# Mutating a nanobody against RimP

A valine in a loop of the ribosome maturation factor RimP, from Planctomycetota, offers a small hydrophobic knob between two glutamates. Several side chains of a nanobody binder gather around it. All structures and binding outcomes here are computed by a predictive model, and none is measured in an experiment.

Target sequence: MKLRDDFLQELNAVLGQAKQQVCVSDGLRIVKCQVLQCDPLGAAVRDLVLETVELAAADIAKLETASKSLCGRVTYLLEPISPIEIDSTGCVVQMRSSPPHKDDNGLKYYELTLRQGGSVSLVRYEKQPGNSRLPVPATLTHEVLGRLVEDFSVAVDEVLSS

Starting nanobody: EVQLLESGGGEVQPGGSLRLSCAASGFTFSDFFMSWYRQAPGKQREWVSTINYLGGTAYAESVKGRFTISRDNAKNTLYLQMSSLRAEDTAVYYCAAFRYSSEYDSDGNPIWYLYWGQGTLVTVKP

Predicted complex (target, then binder):
């Protein structure tokens, strides 16, 4: 897949650099990633976002269908991902780690979002009892980041075909 | 204050042409995806066309080859050139702007922007 390959090439171009934004496009789909640190084993990223004009026509039913497929394809993260919320007014579907990861610092989990107007995204969060959640860096291998780009693209394709 | 102000609507004969404009203010226009939607009487709002901030375009199948979306970032204006108009193109046409900001609010939620205009009426008469 050209978008995945281009993304991985740009990720390699920022090896050893901090606080870089990687951005690649095929003209319709734009993949952006805020890379906090990157080395040959992996990258610490703030978020991963695919933006596309193609989702502008999506309704909530199409987004919900695609979210279930996306959760079934994304099997390579630390935690399994499941749909958790559908906001019909905002036309957003959220998916989260189920169950979340527990450690000494509280709960950590991924949240993936499909949104009308044209995005699908991944962010990692940390939640301590009594506090608001905080976005935290996701440490992911280059391979996993590439698979996410591909699976985000497939989710868009499924919205369009449904 | 964000504003999207559509203009250029009116009455036209079948086969005719119109050019719609959407003047934008109160946000960084060049960072946004810009879209046209339309709503015919008694029907749900439907997507017409979108142009991303890199110039990539997509169109609904019903308007492909007849409508052309464009943007002028220097004038903060979105356009829709409509040609070969048909009775089924009769609708109120809305401008919309979308951006994922990669910023987060105090609750950790990503900040998203979606703005709508008030619409301009296009009527294709027999």
């Amino acid at each position: 897949m050209k978008l995945r390959d281009d993304f991985l090439q740009e990720l390699n171009a920022v090896l050893g650099q901090a606080k870089q934004q990687v951005c690649v496009s095929d003209g319709l789909r734009i993949v952006k990633c805020q890379v906090l640190q990157c080395d040959p084993l992996g990258a610490a990223v703030r978020d991963l976002v695919l933006e596309t004009v193609e989702l502008a026509a999506a309704d909530i039913a199409k987004l919900e269908t695609a979210s279930k497929s996306l959760c079934g394809r994304v099997t390579y993260l630390l935690e399994p991902i499941s749909p958790i919320e559908i906001d019909s007014t905002g036309c957003v579907v959220q998916m989260r780690s189920s169950p979340p990861h527990k450690d000494d610092n509280g709960l950590k989990y991924y949240e993936l979002t499909l949104r009308q107007g044209g995005s699908v995204s991944l962010v990692r969060y940390e939640k301590q009892p009594g506090n608001s959640r905080l976005p935290v860096p996701a440490t992911l291998t280059h391979e996993v980041l590439g698979r996410l780009v591909e699976d985000f693209s497939v989710a868009v394709d499924e919205v369009l075909s449904s | 204050e964000v504003q999207l102000l559509e203009s250029g609507g009116g009455e036209v004969q079948p086969g005719g042409s119109l050019r719609l404009s959407c003047a934008a203010s109160g946000f960084t226009f060049s960072d946004f995806f810009m879209s046209w939607y339309r709503q015919a009487p008694g029907k749900q709002r439907e997507w017409v066309s979108t142009i991303n901030y890199l110039g990539g375009t997509a169109y609904a199948e019903s308007v492909k080859g007849r409508f052309t979306i464009s943007r002028d970032n220097a004038k903060n204006t979105l356009y829709l050139q409509m040609s070969s108009l048909r009775a089924e193109d009769t609708a109120v046409y809305y401008c919309a702007a979308f951006r994922y900001s990669s910023e987060y609010d105090s609750d950790g939620n990503p900040i998203w922007y979606l703005y709508w205009g008030q619409g301009t009426l296009v009527t294709v008469k027999p």

Numbering runs sequentially along each chain and follows no antibody scheme. The knob is target Val53, which with Ile30 forms a patch covered by the binder's first two recognition loops, CDR1 and CDR2. The third loop, CDR3, lies across the target strands bearing Asp47, Arg115 and Tyr125.

## Trp112→Tyr

When it comes to Trp112→Tyr, predicted binding improves over the starting design. In CDR3, the tryptophan rests against target Arg115 and Ser119, whereas the tyrosine keeps only Arg115. Either ring can lie along an arginine side chain, and the smaller may fit more comfortably, but the contacts alone do not explain the gain. Tyr112 is carried forward.

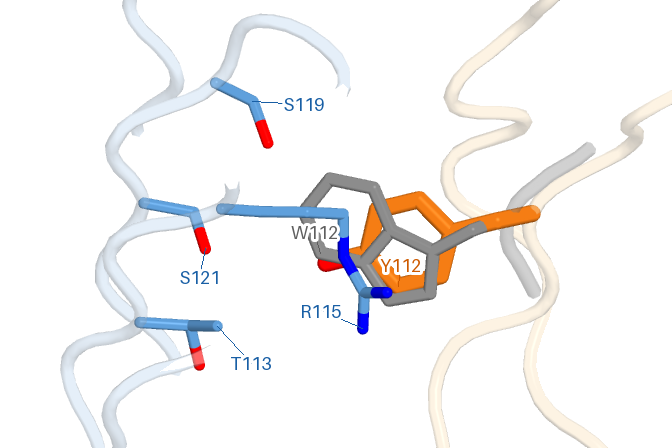
Trp112→Tyr near target Arg115 and Ser119, with the old side chain gray, the new one orange and target residues blue. The close-ups each come from a single predicted structure, whose polar contacts are dashed; only those that persist from model to model count as bonds in the text.

## Thr50→Asp and Tyr112→Phe

Modelled binding after Thr50→Asp and Tyr112→Phe is far worse than that of the best design so far. Beforehand, Thr50 in CDR2 touches target Val53, and Tyr112 meets target Arg115. The variant cannot be placed reliably, so its contacts are unknown. Burying a carboxylate beside a valine is a plausible cost, though the missing tyrosine hydroxyl could also matter. Neither mutation is kept.

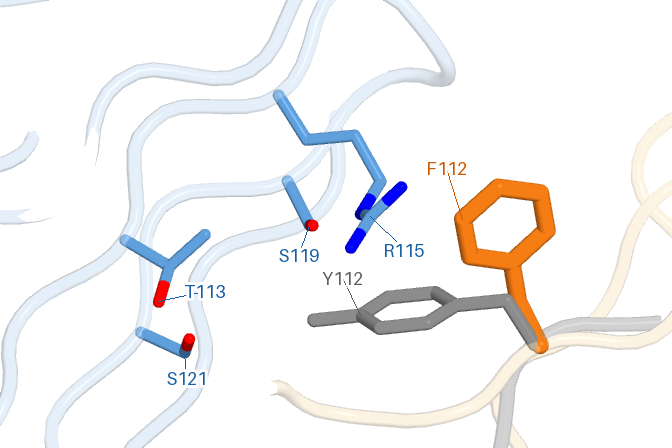
Tyr112→Phe, overlaid on the earlier design's pose, near target Arg115 and Ser119.

## Ala58→Leu and Phe98→Tyr

With Ala58→Leu and Phe98→Tyr, engagement of the target is predicted to strengthen. In CDR2, alanine reaches only target Val53, while leucine extends to Glu54 too. In CDR3, Tyr98 retains the phenylalanine's contacts with target Arg115 and Gly117, adds Gly118 and forms a hydrogen bond to Ser119. The binder's framework Tyr37 also regains a hydrogen bond to the backbone of target Ala56.

Wider packing and the new hydroxyl could both help, and their shares cannot be separated. Both mutations join the best design so far.

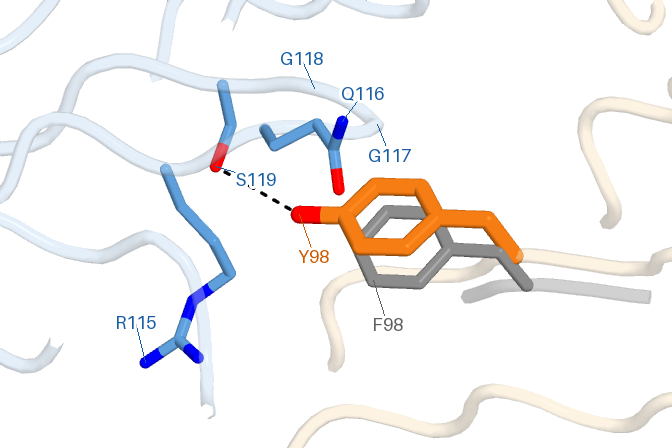
Phe98→Tyr beside the target stretch from Arg115 to Ser119.

## Gly56→Val and Tyr98→Lys

When Gly56→Val and Tyr98→Lys are introduced, the modelled complex is about as tight as before. Gly56 in CDR2 only grazes the target, whereas valine settles against its Gly27 and Leu28. Lys98 keeps target Gly117 but gives up Arg115, Gly118 and the bond to Ser119. Elsewhere, binder Tyr112 gains a hydrogen bond to the backbone of target Gly117, and binder Tyr37 loses its bond. Gains may be offsetting losses, and the pair is not retained.

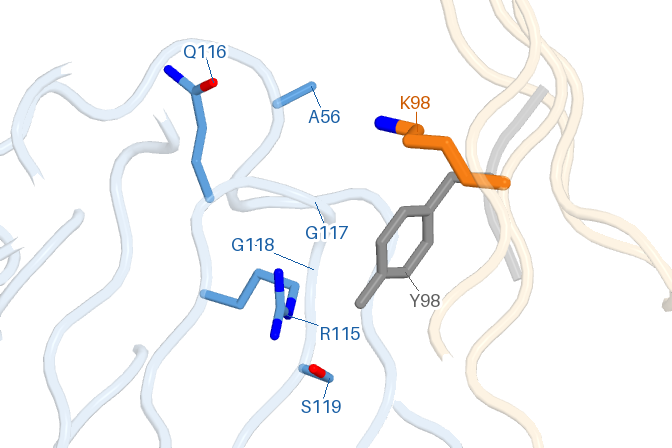
Tyr98→Lys with target Ala56 and Arg115 through Ser119.

## Leu58→His

The Leu58→His mutation lowers predicted affinity relative to the best design so far. Histidine touches the same target residues, Val53 and Glu54, but binder Tyr37 loses its hydrogen bond and binder Tyr98 no longer meets target Gly118. A flat, polar ring probably suits the valine less well than leucine does, and it may shift the binder a little. Leucine stays.

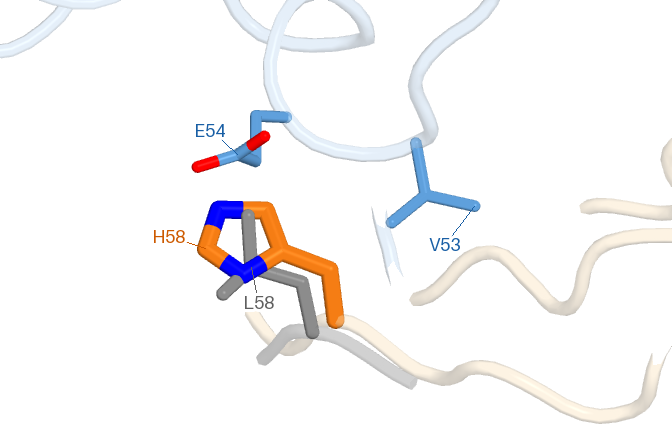
Leu58→His next to target Val53 and Glu54.

## Asn52→Ile

For Asn52→Ile, computed binding gets far worse. This CDR2 asparagine forms a hydrogen bond to the backbone of target Gly27 while leaning on Val53. With isoleucine, no dependable binding pose emerges. The neighborhood looks hydrophobic, yet a buried backbone group still needs a polar partner, which an isoleucine side chain cannot supply. Its branched shape may also fit poorly. Asn52 is retained.

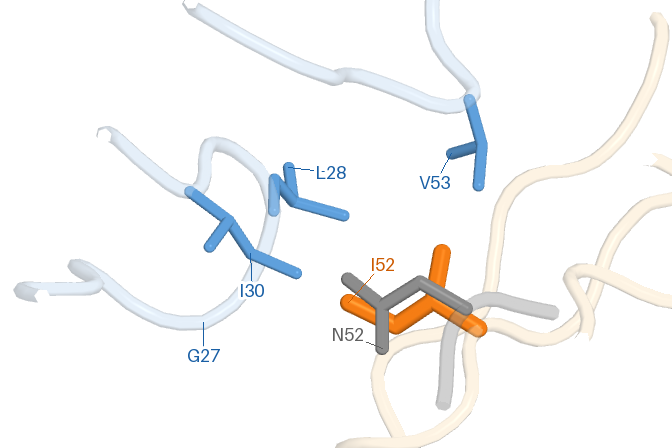
Asn52→Ile among target Gly27, Leu28, Ile30 and Val53.

## Tyr53→Lys

Binding after Tyr53→Lys is expected to be far weaker than that of the best design so far. The CDR2 tyrosine lies against target Ile30 and hydrogen-bonds to Glu51. Lysine still touches Ile30 and makes a salt bridge with Glu51, but it brings its positive charge close to target Lys32.

Repulsion and loss of the broad ring probably outweigh both the salt bridge and a new backbone hydrogen bond from binder Ser106 to target Ser132. A charge has to be judged against all its neighbors. Tyr53 remains.

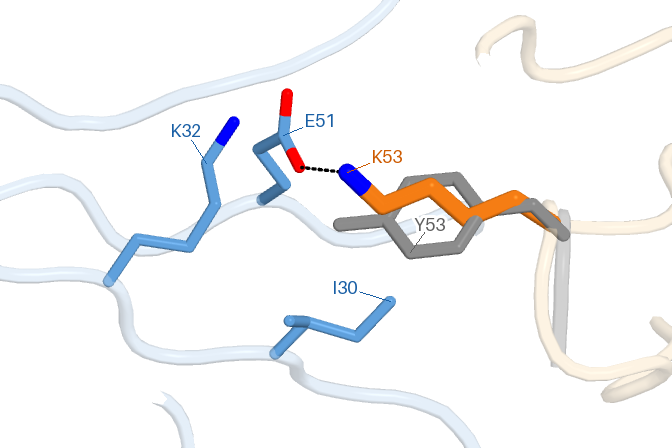
Tyr53→Lys facing target Ile30, Lys32 and Glu51.

## Ser106→Asp

Predicted engagement of the target by the Ser106→Asp variant is essentially unchanged. At this CDR3 position, serine and aspartate both merely brush target Ser132. The added charge can presumably stay in water, where it neither helps nor hinders. The mutation is not carried forward.

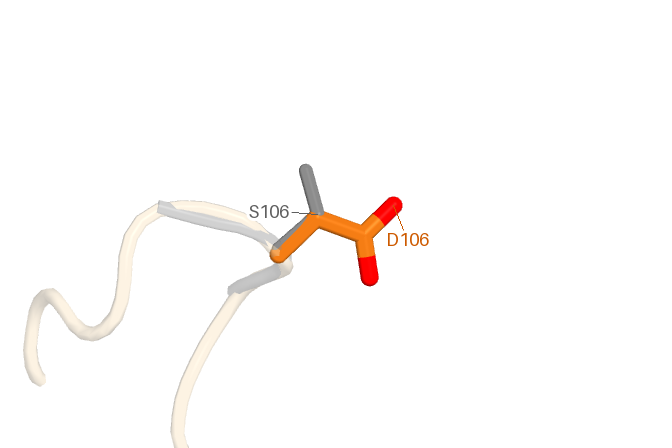
Ser106→Asp, with no target residue near enough to be drawn.

## Asn52→Arg, Tyr53→Trp and Tyr98→Leu

When Asn52→Arg, Tyr53→Trp and Tyr98→Leu are introduced together, the predicted complex is far weaker. The original side chains hydrogen-bond to target Gly27, Glu51 and Ser119, respectively, and the variant has no trustworthy placement. Two larger residues may crowd CDR2 while leucine removes a hydroxyl from CDR3. No single change can be blamed, and all are dropped.

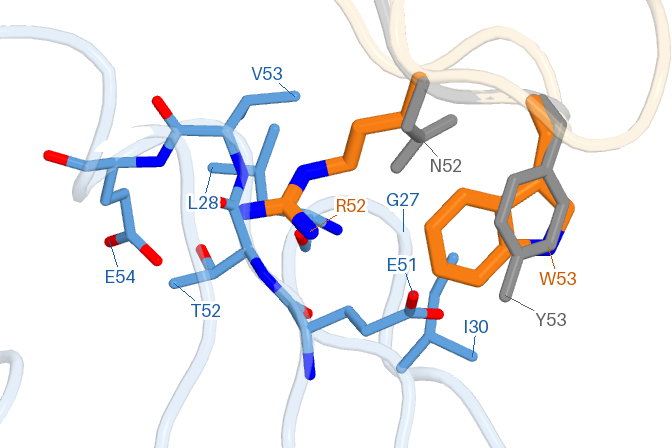
Asn52→Arg and Tyr53→Trp, superimposed on the earlier pose, near target Gly27, Ile30, Glu51 and Val53.

## Ser106→Asn

The Ser106→Asn mutation leaves computed affinity about level with the best design so far. Asparagine, like serine, scarcely reaches target Ser132. Taken with the aspartate result, this suggests that the position tolerates small polar side chains, whether neutral or acidic. Serine stays.

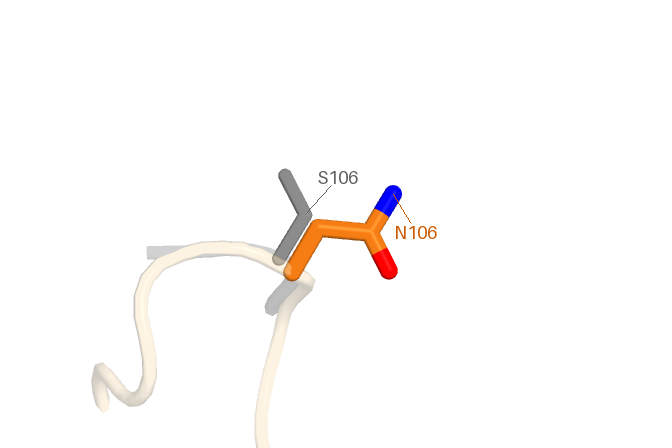
Ser106→Asn, with no target residue within drawing range.

## Phe33→Thr and Thr50→Arg

With Phe33→Thr and Thr50→Arg, predicted binding falls steeply. Phe33 in CDR1 spreads over target Ile30, Glu51, Thr52 and Val53, and binder Thr50 also touches that valine. The variant's position on the target is uncertain. Threonine is probably too small to replace the ring, while arginine puts bulk and charge beside a hydrophobic surface. Either could account for the loss, and neither is kept.

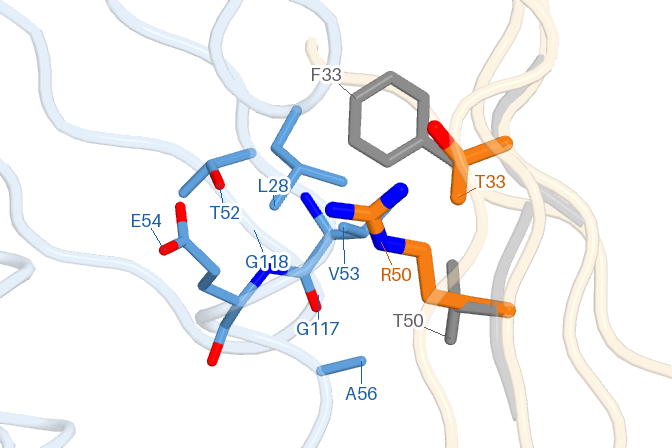
Phe33→Thr and Thr50→Arg, placed on the earlier pose, around target Thr52, Val53, Glu54 and Ala56.

## Gly56→Pro, Ser106→Leu and Asp107→Tyr

After Gly56→Pro, Ser106→Leu and Asp107→Tyr, modelled binding is worse than that of the best design so far. Proline makes firmer contact with target Gly27 than glycine does. The two CDR3 positions remain at the fringe, near target Ser132 and Arg133, while binder Tyr98 loses contact with target Arg115. Proline may constrain CDR2 unfavorably, or the larger residues may disturb CDR3, but the cause is unresolved. The set is left behind.

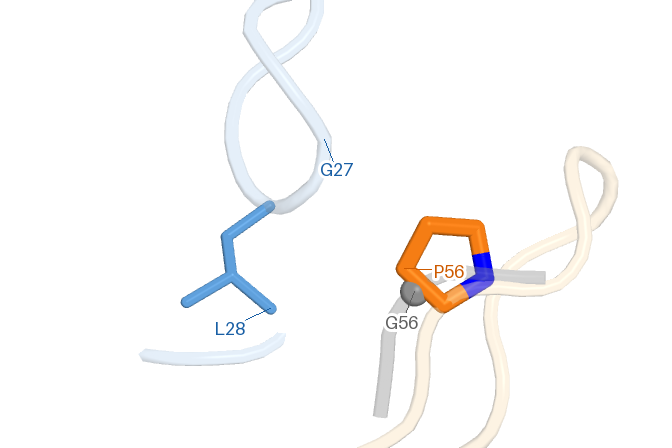
Gly56→Pro beside target Gly27 and Leu28.

## Tyr53→Gln, Leu58→Phe and Tyr104→Trp

Engagement by the variant carrying Tyr53→Gln, Leu58→Phe and Tyr104→Trp is predicted to weaken greatly. Beforehand, Tyr53 meets target Ile30 and Glu51, and Leu58 meets target Val53 and Glu54. Tyr104 in CDR3 nestles among target Arg46, Val123 and Pro135 and hydrogen-bonds to Asp47.

The model finds no convincing arrangement for the variant. Removing one ring and enlarging two other side chains may spoil the fit in both loops at once. None of these mutations is adopted.

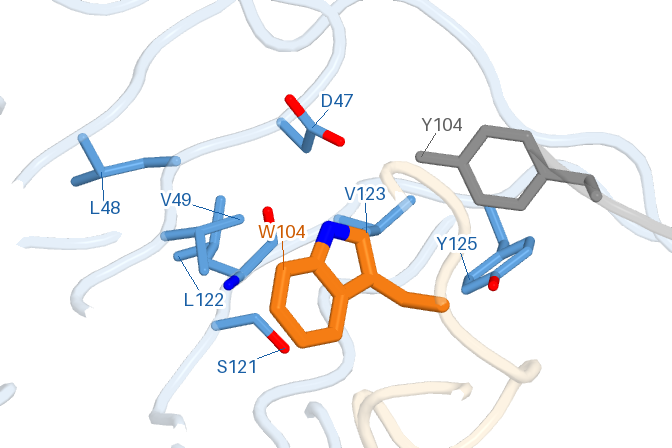
Tyr104→Trp, overlaid on the earlier pose, near target Asp47, Val49, Val123 and Tyr125.

## Asn52→Tyr and Leu58→Asn

When Asn52→Tyr and Leu58→Asn are introduced, the computed complex is much weaker. Its geometry is too uncertain to assign contacts. Tyrosine is probably too long to reproduce the asparagine's bond to target Gly27, and Asn58 offers target Val53 less hydrophobic surface than leucine. Both readings agree with the earlier single mutations at these positions. The pair is discarded.

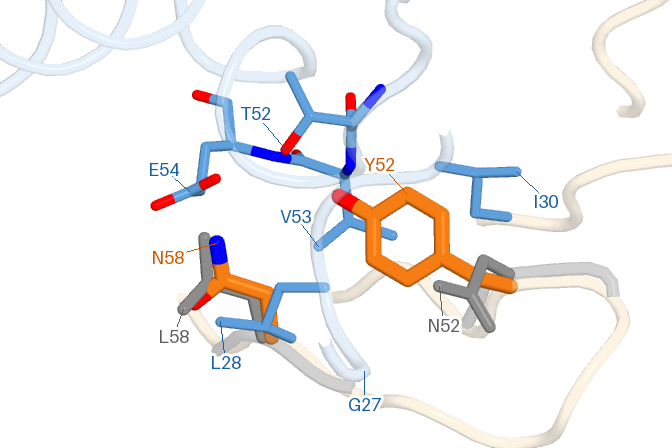
Asn52→Tyr and Leu58→Asn, set onto the earlier pose, with target Gly27, Ile30, Val53 and Glu54.

## Asp31→Leu, Thr57→Ala and Asp107→Asn

Together, Asp31→Leu, Thr57→Ala and Asp107→Asn raise predicted affinity. Position 31 in CDR1 has no consistent target contact before or after. Position 57 in CDR2 still only skims target Leu28, as position 107 in CDR3 does target Ser132 and Arg133. These contacts do not explain the improvement. Removing two negative charges or altering loop preferences might contribute. All three mutations enter the best design so far.

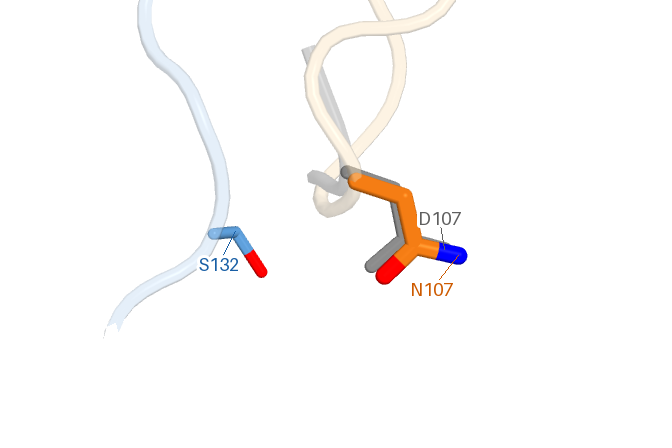
Asp107→Asn near target Ser132.

## Leu54→Tyr and Gly108→Ile

As for Leu54→Tyr and Gly108→Ile, modelled binding gets far worse. In CDR2, tyrosine keeps the leucine's contact with target Ile30 and adds Ser25. In CDR3, Ile108 preserves the glycine's backbone hydrogen bond to target Tyr125. Binder Thr50 and Ser102 even gain contacts with target Ala56 and Gln34, respectively.

Added contact therefore does not guarantee a better design, and here the contacts leave the loss unexplained. One possibility is that the loop needs a backbone shape that glycine adopts more easily than isoleucine. Neither mutation is kept.

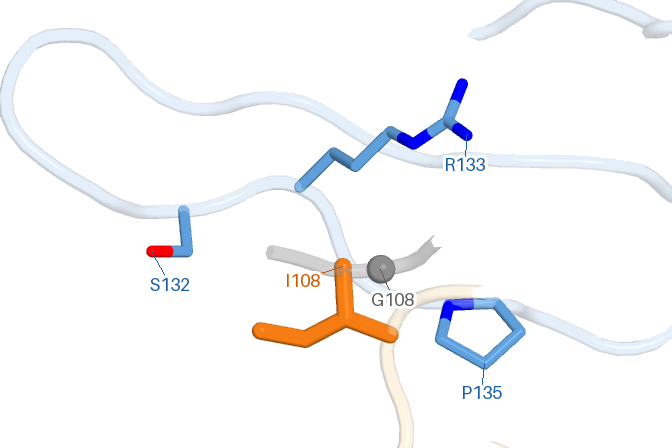
Gly108→Ile with target Ser132, Arg133 and Pro135.

## Asn52→Trp, Asn109→Gln and Pro110→Val

Predicted binding after Asn52→Trp, Asn109→Gln and Pro110→Val is far below that of the best design so far. Beforehand, Asn52 bonds to target Gly27 and touches Ile30 and Val53. In CDR3, Asn109 hydrogen-bonds to target Arg133, and Pro110 lightly contacts target Tyr125 and Arg133. The variant yields no reliable pose. Tryptophan may overfill the space at position 52, although the CDR3 changes could also contribute. All three are rejected.

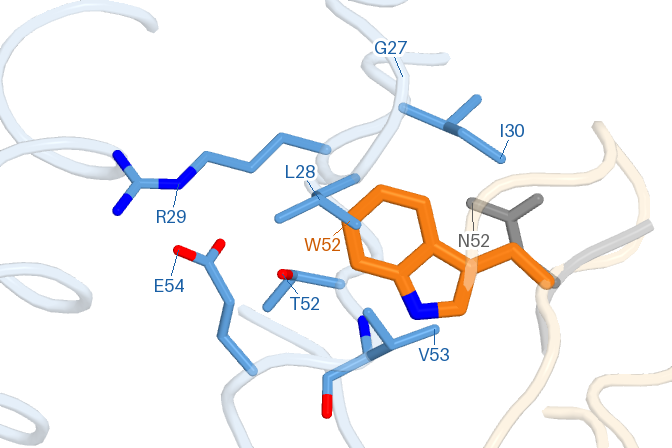
Asn52→Trp, superimposed on the earlier pose, among target Gly27, Leu28, Ile30 and Val53.

## The resulting design

The best design overall carries Asp31→Leu, Thr57→Ala, Ala58→Leu, Phe98→Tyr, Asp107→Asn and Trp112→Tyr. It is predicted to bind far better than the start, and its interface is modelled with confidence.

Final sequence: EVQLLESGGGEVQPGGSLRLSCAASGFTFSLFFMSWYRQAPGKQREWVSTINYLGGALYAESVKGRFTISRDNAKNTLYLQMSSLRAEDTAVYYCAAYRYSSEYDSNGNPIYYLYWGQGTLVTVKP

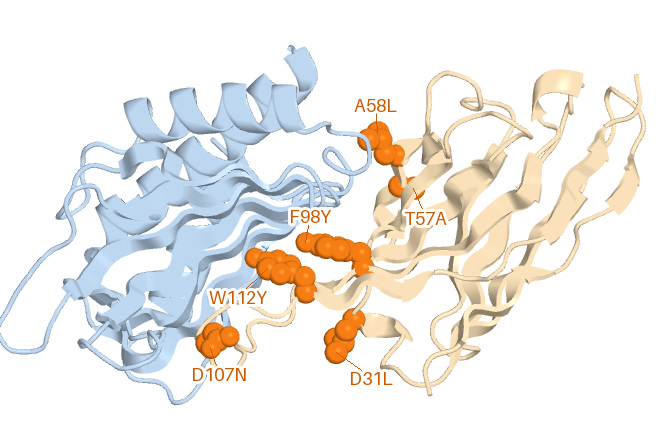
The whole final complex, with the target pale blue, the binder pale orange and side chains that differ from the start as orange spheres.

## What this target wants from a binder

Around target Ile30 and Val53, the predictions favor hydrophobic packing with well-placed polar groups. Single mutations give the clearest support to three binder residues: Asn52, a compact amide that reaches the target backbone; Tyr53, a neutral ring with a hydroxyl for target Glu51; and Leu58, an aliphatic partner for the valine. Binder Phe33, Thr50 and Leu54 complete this patch, though they are tested only in combinations.

Along the target strands, the favored design presents tyrosines. Binder Tyr112 is preferred to tryptophan beside target Arg115, and Tyr98 reaches target Ser119, although lysine there is tolerated when paired with Val56. Binder Tyr100 and Tyr104 cover the region of target Asp47 and Val123, while Gly108 and Asn109 supply hydrogen bonds to target Tyr125 and Arg133. Binder position 106 accepts each small polar residue tried.

The predictions argue against replacing Asn52 with a hydrophobic or bulky residue, placing a positive charge near target Lys32, or making position 58 polar. On less direct evidence, they also discourage a charge at position 50, a small residue at 33 and added bulk at 54 and 108 together.